A nanobody against a MoaD/ThiS family protein

The starting design is a nanobody of 118 residues, set against a MoaD/ThiS family protein from a Candidatus Bathyarchaeota archaeon. Every structure and outcome here is a computer prediction, and none has been measured.

Target sequence: MRVKVRMLGVLKKILGKDELFFDLDVSGELRLRNIIERILAEDVSLKDILLDPDLKDPRPNTIVLINGKEIGLLGGLDAIVRDGDEIILIPVVHGG

Starting nanobody: QVQLVQSGGGLVQAGGSLRLSCAASVRIESNYIIGWYRQAPGKQRELVADIDNIGLRIYADSGKGRFTISRDNAKNTVYLQMNRLKPEDTAVYYCHAKDEYDHSEEAWGQGTQVTVSS

In silico complex, binder last:
Amino acid sequence: MRVKVRMLGVLKKILGKDELFFDLDVSGELRLRNIIERILAEDVSLKDILLDPDLKDPRPNTIVLINGKEIGLLGGLDAIVRDGDEIILIPVVHGG
Amino acid sequence: QVQLVQSGGGLVQAGGSLRLSCAASVRIESNYIIGWYRQAPGKQRELVADIDNIGLRIYADSGKGRFTISRDNAKNTVYLQMNRLKPEDTAVYYCHAKDEYDHSEEAWGQGTQVTVSS
Repeated sequence: MRVKVRMLGVLKKILGKDELFFDLDVSGELRLRNIIERILAEDVSLKDILLDPDLKDPRPNTIVLINGKEIGLLGGLDAIVRDGDEIILIPVVHGG
Repeated sequence: QVQLVQSGGGLVQAGGSLRLSCAASVRIESNYIIGWYRQAPGKQRELVADIDNIGLRIYADSGKGRFTISRDNAKNTVYLQMNRLKPEDTAVYYCHAKDEYDHSEEAWGQGTQVTVSS
């Protein structure tokens, strides 16, 4: 299974990468939360940017698309990720 | 305390292949994320690839399609197979291990030079 994750805005700046490629040899269900958890394991400073601290969910702070669809239509963090999927993480800048 | 011992670097012509090895002093299949970073002169250290205990791998774009990370739990060793090497891959490569749950628990290998001549 291969999945591409694109990171925009401040996420790209902090990680120093705009794309990450996830690969798992065995057949199995990979959920969006697994991807998010691995990104946070790469750089824990992303936690407060990527996730809302109270909800433990990216949606208040980050738009998450799987193949162009927002995850709210796909089960949120429980959305199933499949071979060839593209996930896009877009941090939301709230006006001051 | 995890200790990491690297081997396998060196000089290779463009288009060639190298395999880097990183052996750990203790069993690493538990909660460790183990991978490879590289640093070219004048640049920041950057992720190349890593792998966790269930075999989920992350690759950065720089080595996509050319580099493969693998793990042999019986030998407590992680490998980076680097194919179709380019001069831009010239850097010091560092093995890195990090506990998935305690991110302050980390270890670095000693570093190995990879030089790709044109």

Residues are numbered sequentially along each chain, without an antibody numbering scheme. The binder's CDR2 lies along the target strand running from L20 to L24, where binder R57 and Y59 form backbone hydrogen bonds with target D23 and F21. Beside the strand is a helix carrying target R38, which meets binder I33, D50, D52, L56 and I58. CDR3 reaches the helix's far end, around target A41 to V44. Each variant is compared with the baseline, the best design up to that point.

What happens with D50→L in the binder's CDR2? The variant ranks far worse. Binder D50 forms a salt bridge with target R38 while sitting near the like charge of target E42. Leucine removes both attraction and repulsion, and the model can no longer place the binder reliably. The attraction seems to matter more.

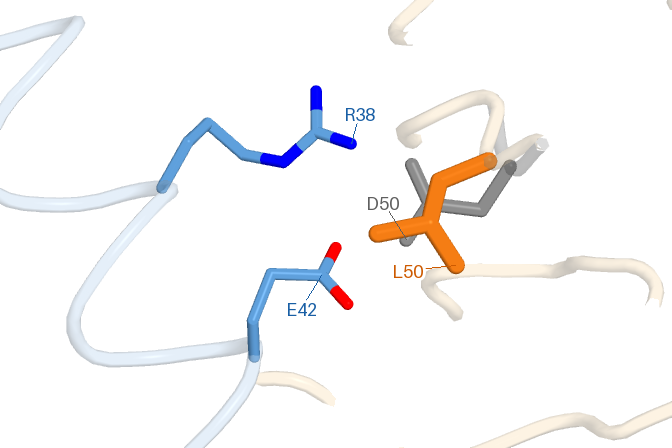
D50→L laid onto the baseline's pose near target R38 and E42, with the old side chain gray, the new one orange and target residues blue. Each close-up shows one of several predicted models, with close polar atoms joined by dashes; the text goes by what most predictions agree on, which may be fewer bonds.

How does the CDR2 pair I54→E/I58→W fare? By the model, it is far less likely to bind. Binder I54 only grazes target L24, whereas I58 nestles among target L20, F22, R38 and E42. No dependable pose emerges after the swaps. Tryptophan may crowd that site, but the added charge at 54 could also be responsible.

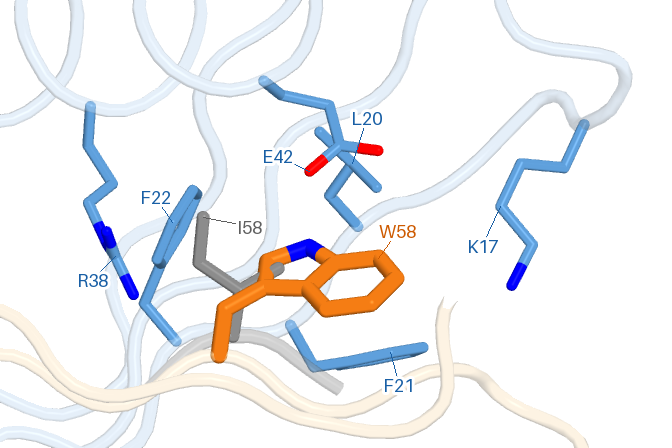
I58→W with target K17, L20, F21, F22, R38 and E42.

What about Y59→F, which removes a hydroxyl in CDR2? It ranks better, and F59 joins the baseline. Both residues make the same backbone hydrogen bond with target F21, so the contacts do not explain the gain.

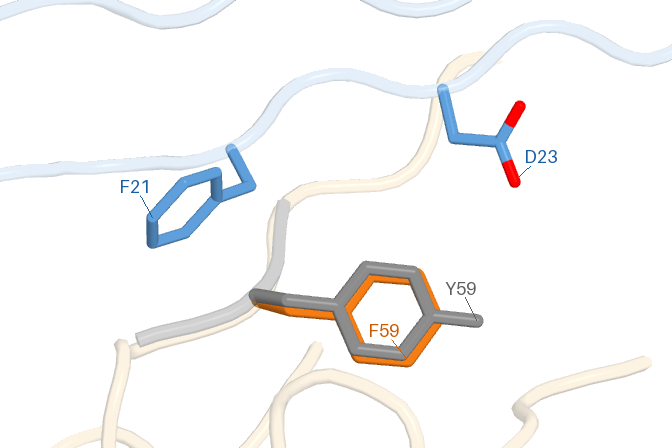
Y59→F beside target F21 and D23.

Where does L56→Q/R57→G take the design? It ranks far worse, with no settled binding arrangement. Binder L56 lies against target F22, L24 and L30, while R57 pairs with the backbone of target D23 and forms salt bridges with D23 and D25. Glutamine brings a polar group to a greasy patch, and glycine gives up the charge and loosens the backbone. Either could be costly.

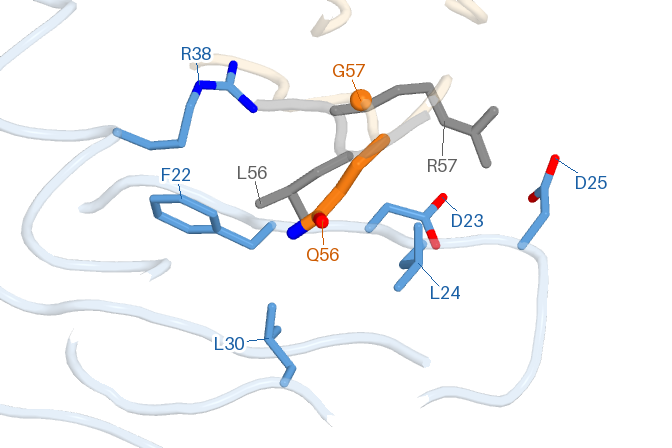
L56→Q/R57→G laid onto the baseline's pose, with target F22, D23, L24, D25, L30 and R38.

And L56→V on its own? This variant is far less likely to bind, by the model, and its position on the target becomes uncertain. Valine is still hydrophobic, but it is shorter and branches next to the backbone. It probably cannot fill the space leucine occupies between target F22, L24 and L30.

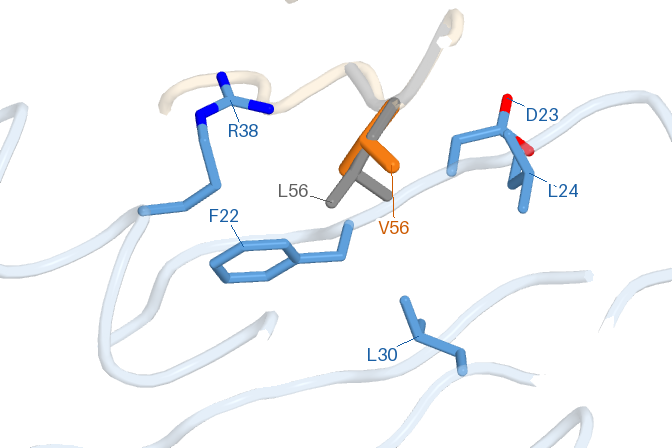
L56→V laid onto the baseline's pose near target F22, L24, L30 and R38.

What comes of D52→H/H103→Y, in CDR2 and CDR3? The pair ranks far worse. In the baseline, binder D52 forms a salt bridge with target R38, and H103 rests against target A41 and V44. Both replacements are bulkier, and the model finds no convincing fit. We cannot tell which swap does the damage.

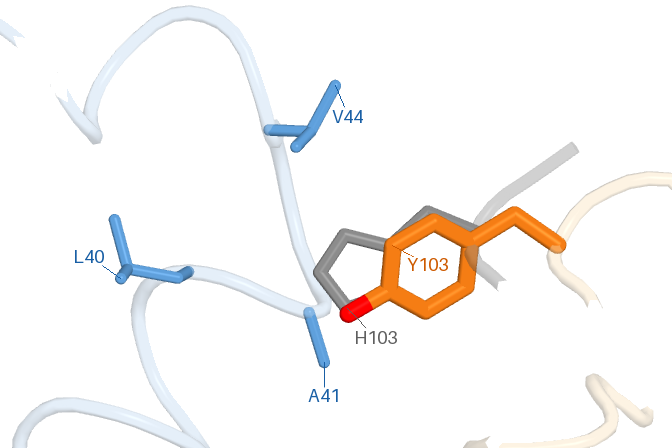
H103→Y with target L40, A41 and V44.

How does D50→W compare with the baseline? It too ranks far worse, and yields no trustworthy pose. Like leucine, tryptophan cannot form a salt bridge with target R38. Two quite different hydrophobic side chains giving the same result suggests that nonpolar contact is a poor substitute here.

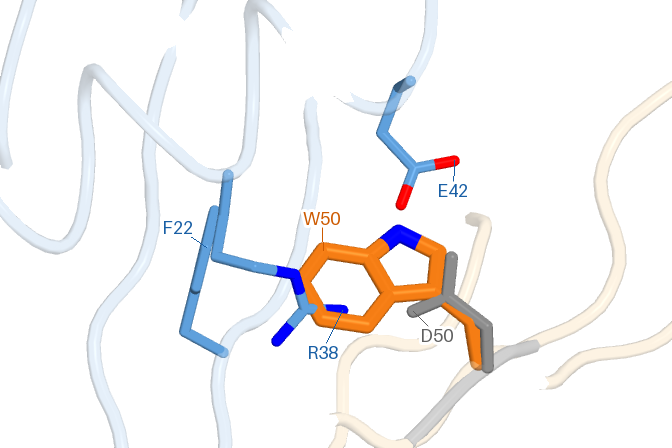
D50→W laid onto the baseline's pose near target F22, R38 and E42.

What does I33→E do in CDR1? The model rates it far less likely to bind. Binder I33 leans against target R38, and although glutamate could in principle pair with that arginine, no reliable complex forms in the prediction. Perhaps the nonpolar contact is needed, or another acid is unwelcome near binder D50 and D52 and target E42.

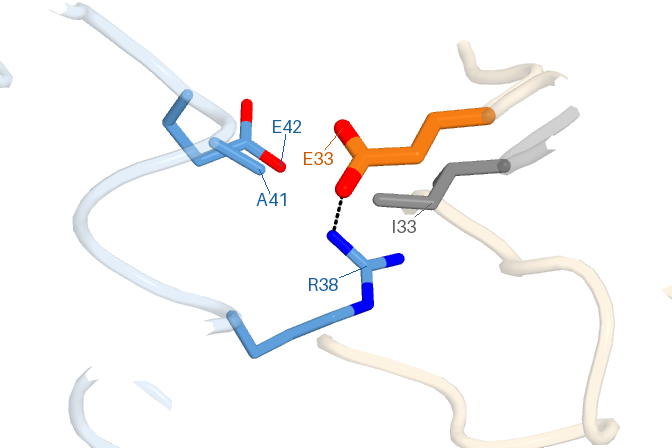
I33→E with target R38, A41 and E42.

What is the effect of I58→M/E105→F, in CDR2 and CDR3? The variant ranks better, and both swaps are carried forward. Binder M58 touches target L20, F22, R38 and E42 just as isoleucine does, and its flexible chain may fit them more comfortably. Neither residue at 105 makes lasting contact with the target. Elsewhere, binder K98 trades a hydrogen bond to the backbone of target E42 for a salt bridge with that residue, and binder H103 loses touch with target V44. Neither swap can be credited alone.

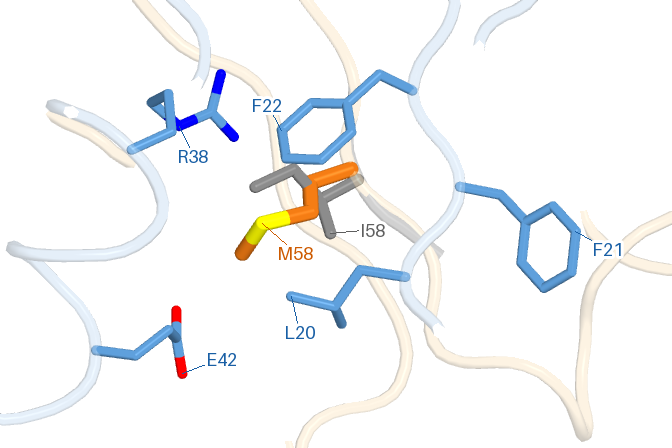
I58→M among target L20, F21, F22, R38 and E42.

What follows from L56→Y? It ranks far worse, leaving the binder without a clear placement. Tyrosine offers target F22, L24 and L30 a larger, rigid ring with a polar tip. Since the smaller valine also fares badly, this patch appears to select for leucine's size and shape.

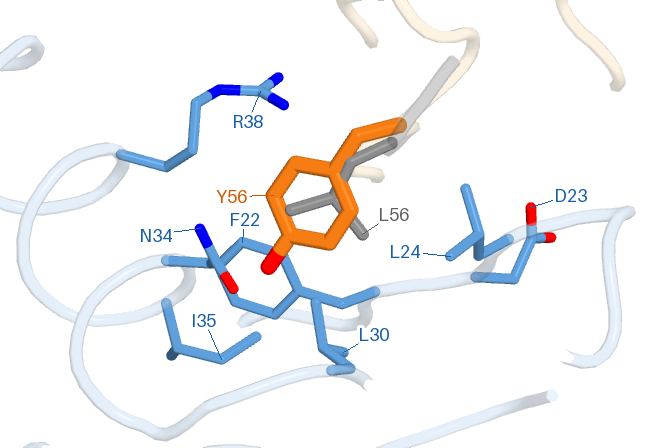
L56→Y laid onto the baseline's pose near target F22, L24, L30, N34, I35 and R38.

Does the picture change with G55→N/L56→Y? This variant is also far less likely to bind, by the model, and again lacks a reliable pose. Binder G55 only brushes target D23 and L24. Tyrosine at 56 is enough to cause such a drop, so we learn only that asparagine at 55 does not rescue it.

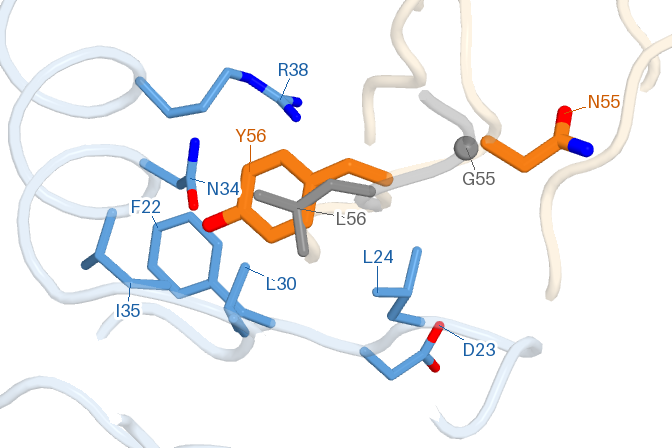
G55→N/L56→Y laid onto the baseline's pose near target F22, D23, L24, L30 and R38.

How does D52→N, an acid turned into its amide, come out? It ranks better, and N52 enters the baseline. The salt bridge from this position to target R38 disappears, leaving only a faint touch. Nearby, binder G55 gains a backbone hydrogen bond with target D25, binder I51 meets D25, and binder I54 meets target N34. Lost are the hydrogen bonds from binder Y37 to target E42 and from the binder's L56 backbone to target R38, along with binder R57's salt bridge to D25. CDR2 seems to settle differently, and its longer pairing with the target's backbone may outweigh those losses.

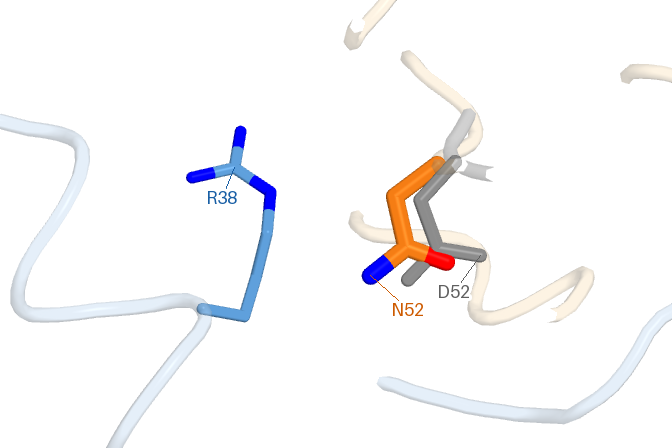
D52→N beside target R38.

What does the model make of D50→L/G55→I? It ranks the pair far worse and cannot dock it with any certainty. Binder D50 still pairs with target R38 in the baseline, and G55 now bonds to the backbone of target D25. Isoleucine might strain that stretch, but D50→L has already proved very costly alone, so the effect at 55 stays unknown.

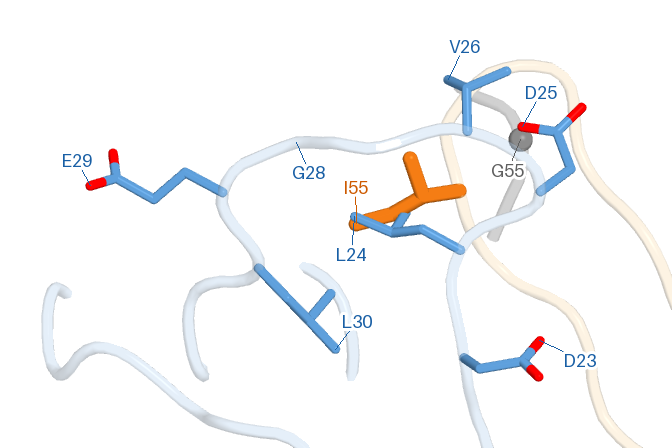
G55→I laid onto the baseline's pose near target D23, L24, D25 and L30.

What about R57→H in CDR2? The variant ranks far worse. Histidine keeps the backbone hydrogen bond with target D23 and still touches D23 and D25, but the salt bridge to D23 is gone. Binder I51 also loses contact with target D25, and the F59 ring with target R2 and F21. A short, mostly neutral side chain seems poorly suited to this acidic stretch.

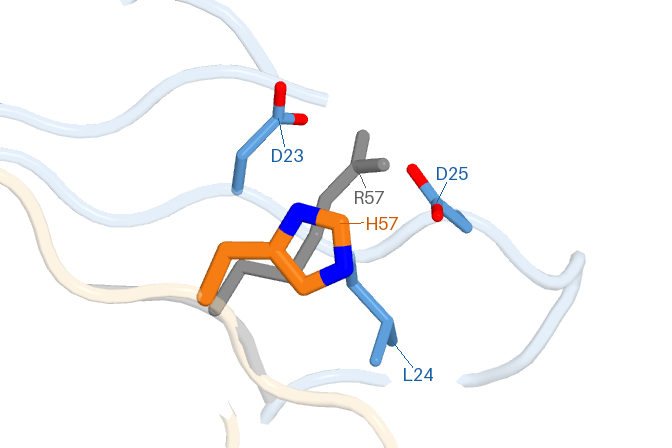
R57→H with target D23, L24 and D25.

And if the swaps are R57→K/F59→Y? The design is less likely to bind, by the model. Lysine keeps the positive charge and the backbone bond to target D23, but its salt bridge goes to D25 instead. Y59 keeps its backbone bond to target F21 without nestling against R2 and F21. Binder I51 and G55 lose their hold on target D25, and binder L56 parts from target L24, though binder K98 gains a hydrogen bond to the backbone of target A41. The pair alone cannot show which swap is responsible.

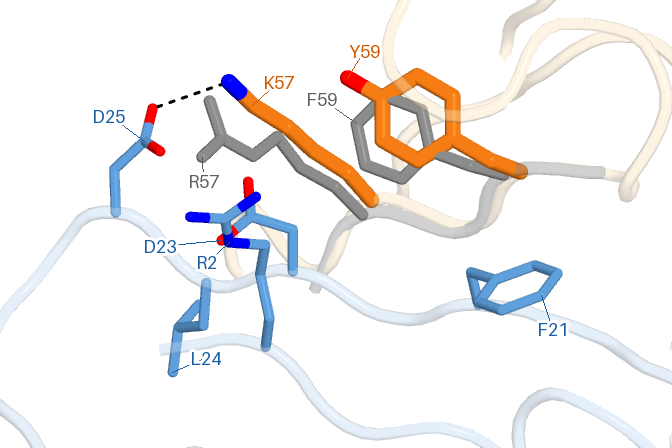
R57→K/F59→Y with target R2, F21, D23, L24 and D25.

What does F59→Y do by itself? It ranks about the same, and the baseline keeps F59. Tyrosine holds the same contacts with target R2 and F21, while binder D61 gains a contact with F21 and binder H103 loses one with target V44. This points to lysine as the likely cost in the previous variant. It also suggests that phenylalanine's earlier advantage depends on the surrounding sequence.

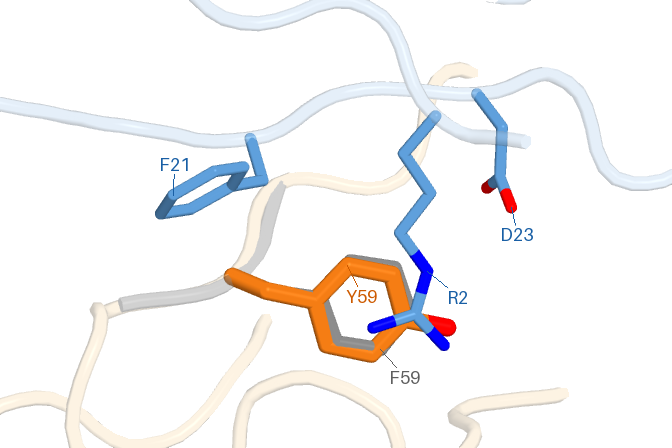
F59→Y with target R2, F21 and D23.

How does D50→E, the same charge on a longer chain, turn out? It ranks far worse, with no credible pose. The extra carbon may put the acid out of position for target R38 or push it toward target E42. Taken with leucine and tryptophan, this suggests that position 50 needs both aspartate's charge and its short reach.

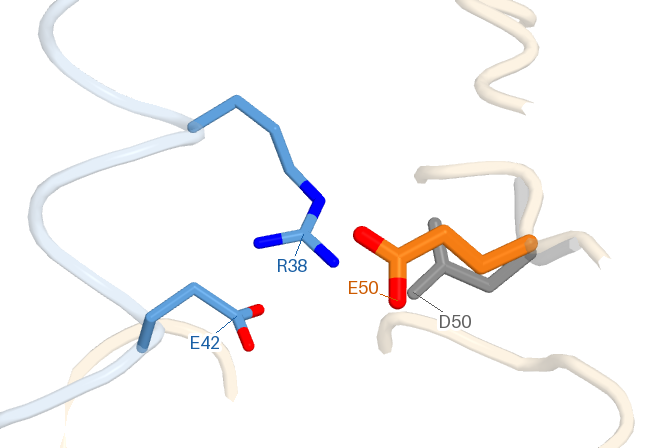
D50→E laid onto the baseline's pose near target R38 and E42.

The best design overall carries D52→N/I58→M/Y59→F/E105→F. It ranks far better than the start, and the model is confident of its interface.

Final nanobody: QVQLVQSGGGLVQAGGSLRLSCAASVRIESNYIIGWYRQAPGKQRELVADINNIGLRMFADSGKGRFTISRDNAKNTVYLQMNRLKPEDTAVYYCHAKDEYDHSFEAWGQGTQVTVSS

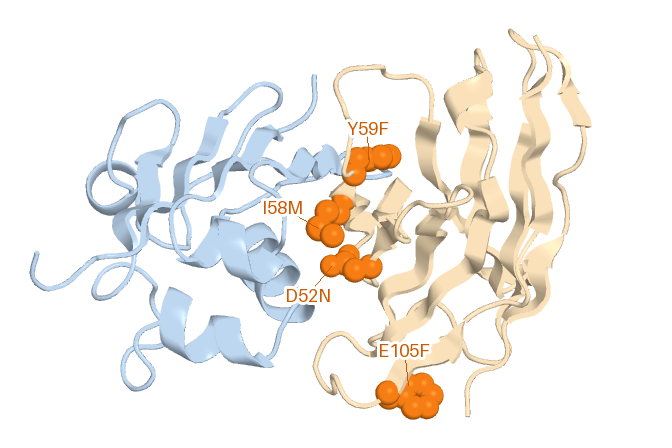
The whole final complex, with the target pale blue, the binder pale orange and the side chains that differ from the start as orange spheres.

So what does this target want from a binder? The predictions favor a CDR2 that runs along its exposed strand, with the backbones of binder G55, R57 and F59 bonded to target D25, D23 and F21. They favor leucine at 56 against target F22, L24 and L30, arginine at 57 to pair with target D23, and an aromatic ring at 59, where phenylalanine and tyrosine end up about level. Methionine at 58 suits the space by target L20, F22 and R38, though its gain comes only together with F105.

At the helix, the predictions favor aspartate at 50 and isoleucine at 33 against target R38, with neutral asparagine at 52 preferred over a second acid. Binder K98 and H103 add contacts around target E42 and V44, though neither is tested alone. The changes to avoid are a longer or hydrophobic residue at 50, an acid at 33, a smaller or bulkier residue at 56, and histidine, or probably lysine, at 57. At these positions, shape appears to count alongside charge and hydrophobicity, and even a close chemical relative can lower predicted binding.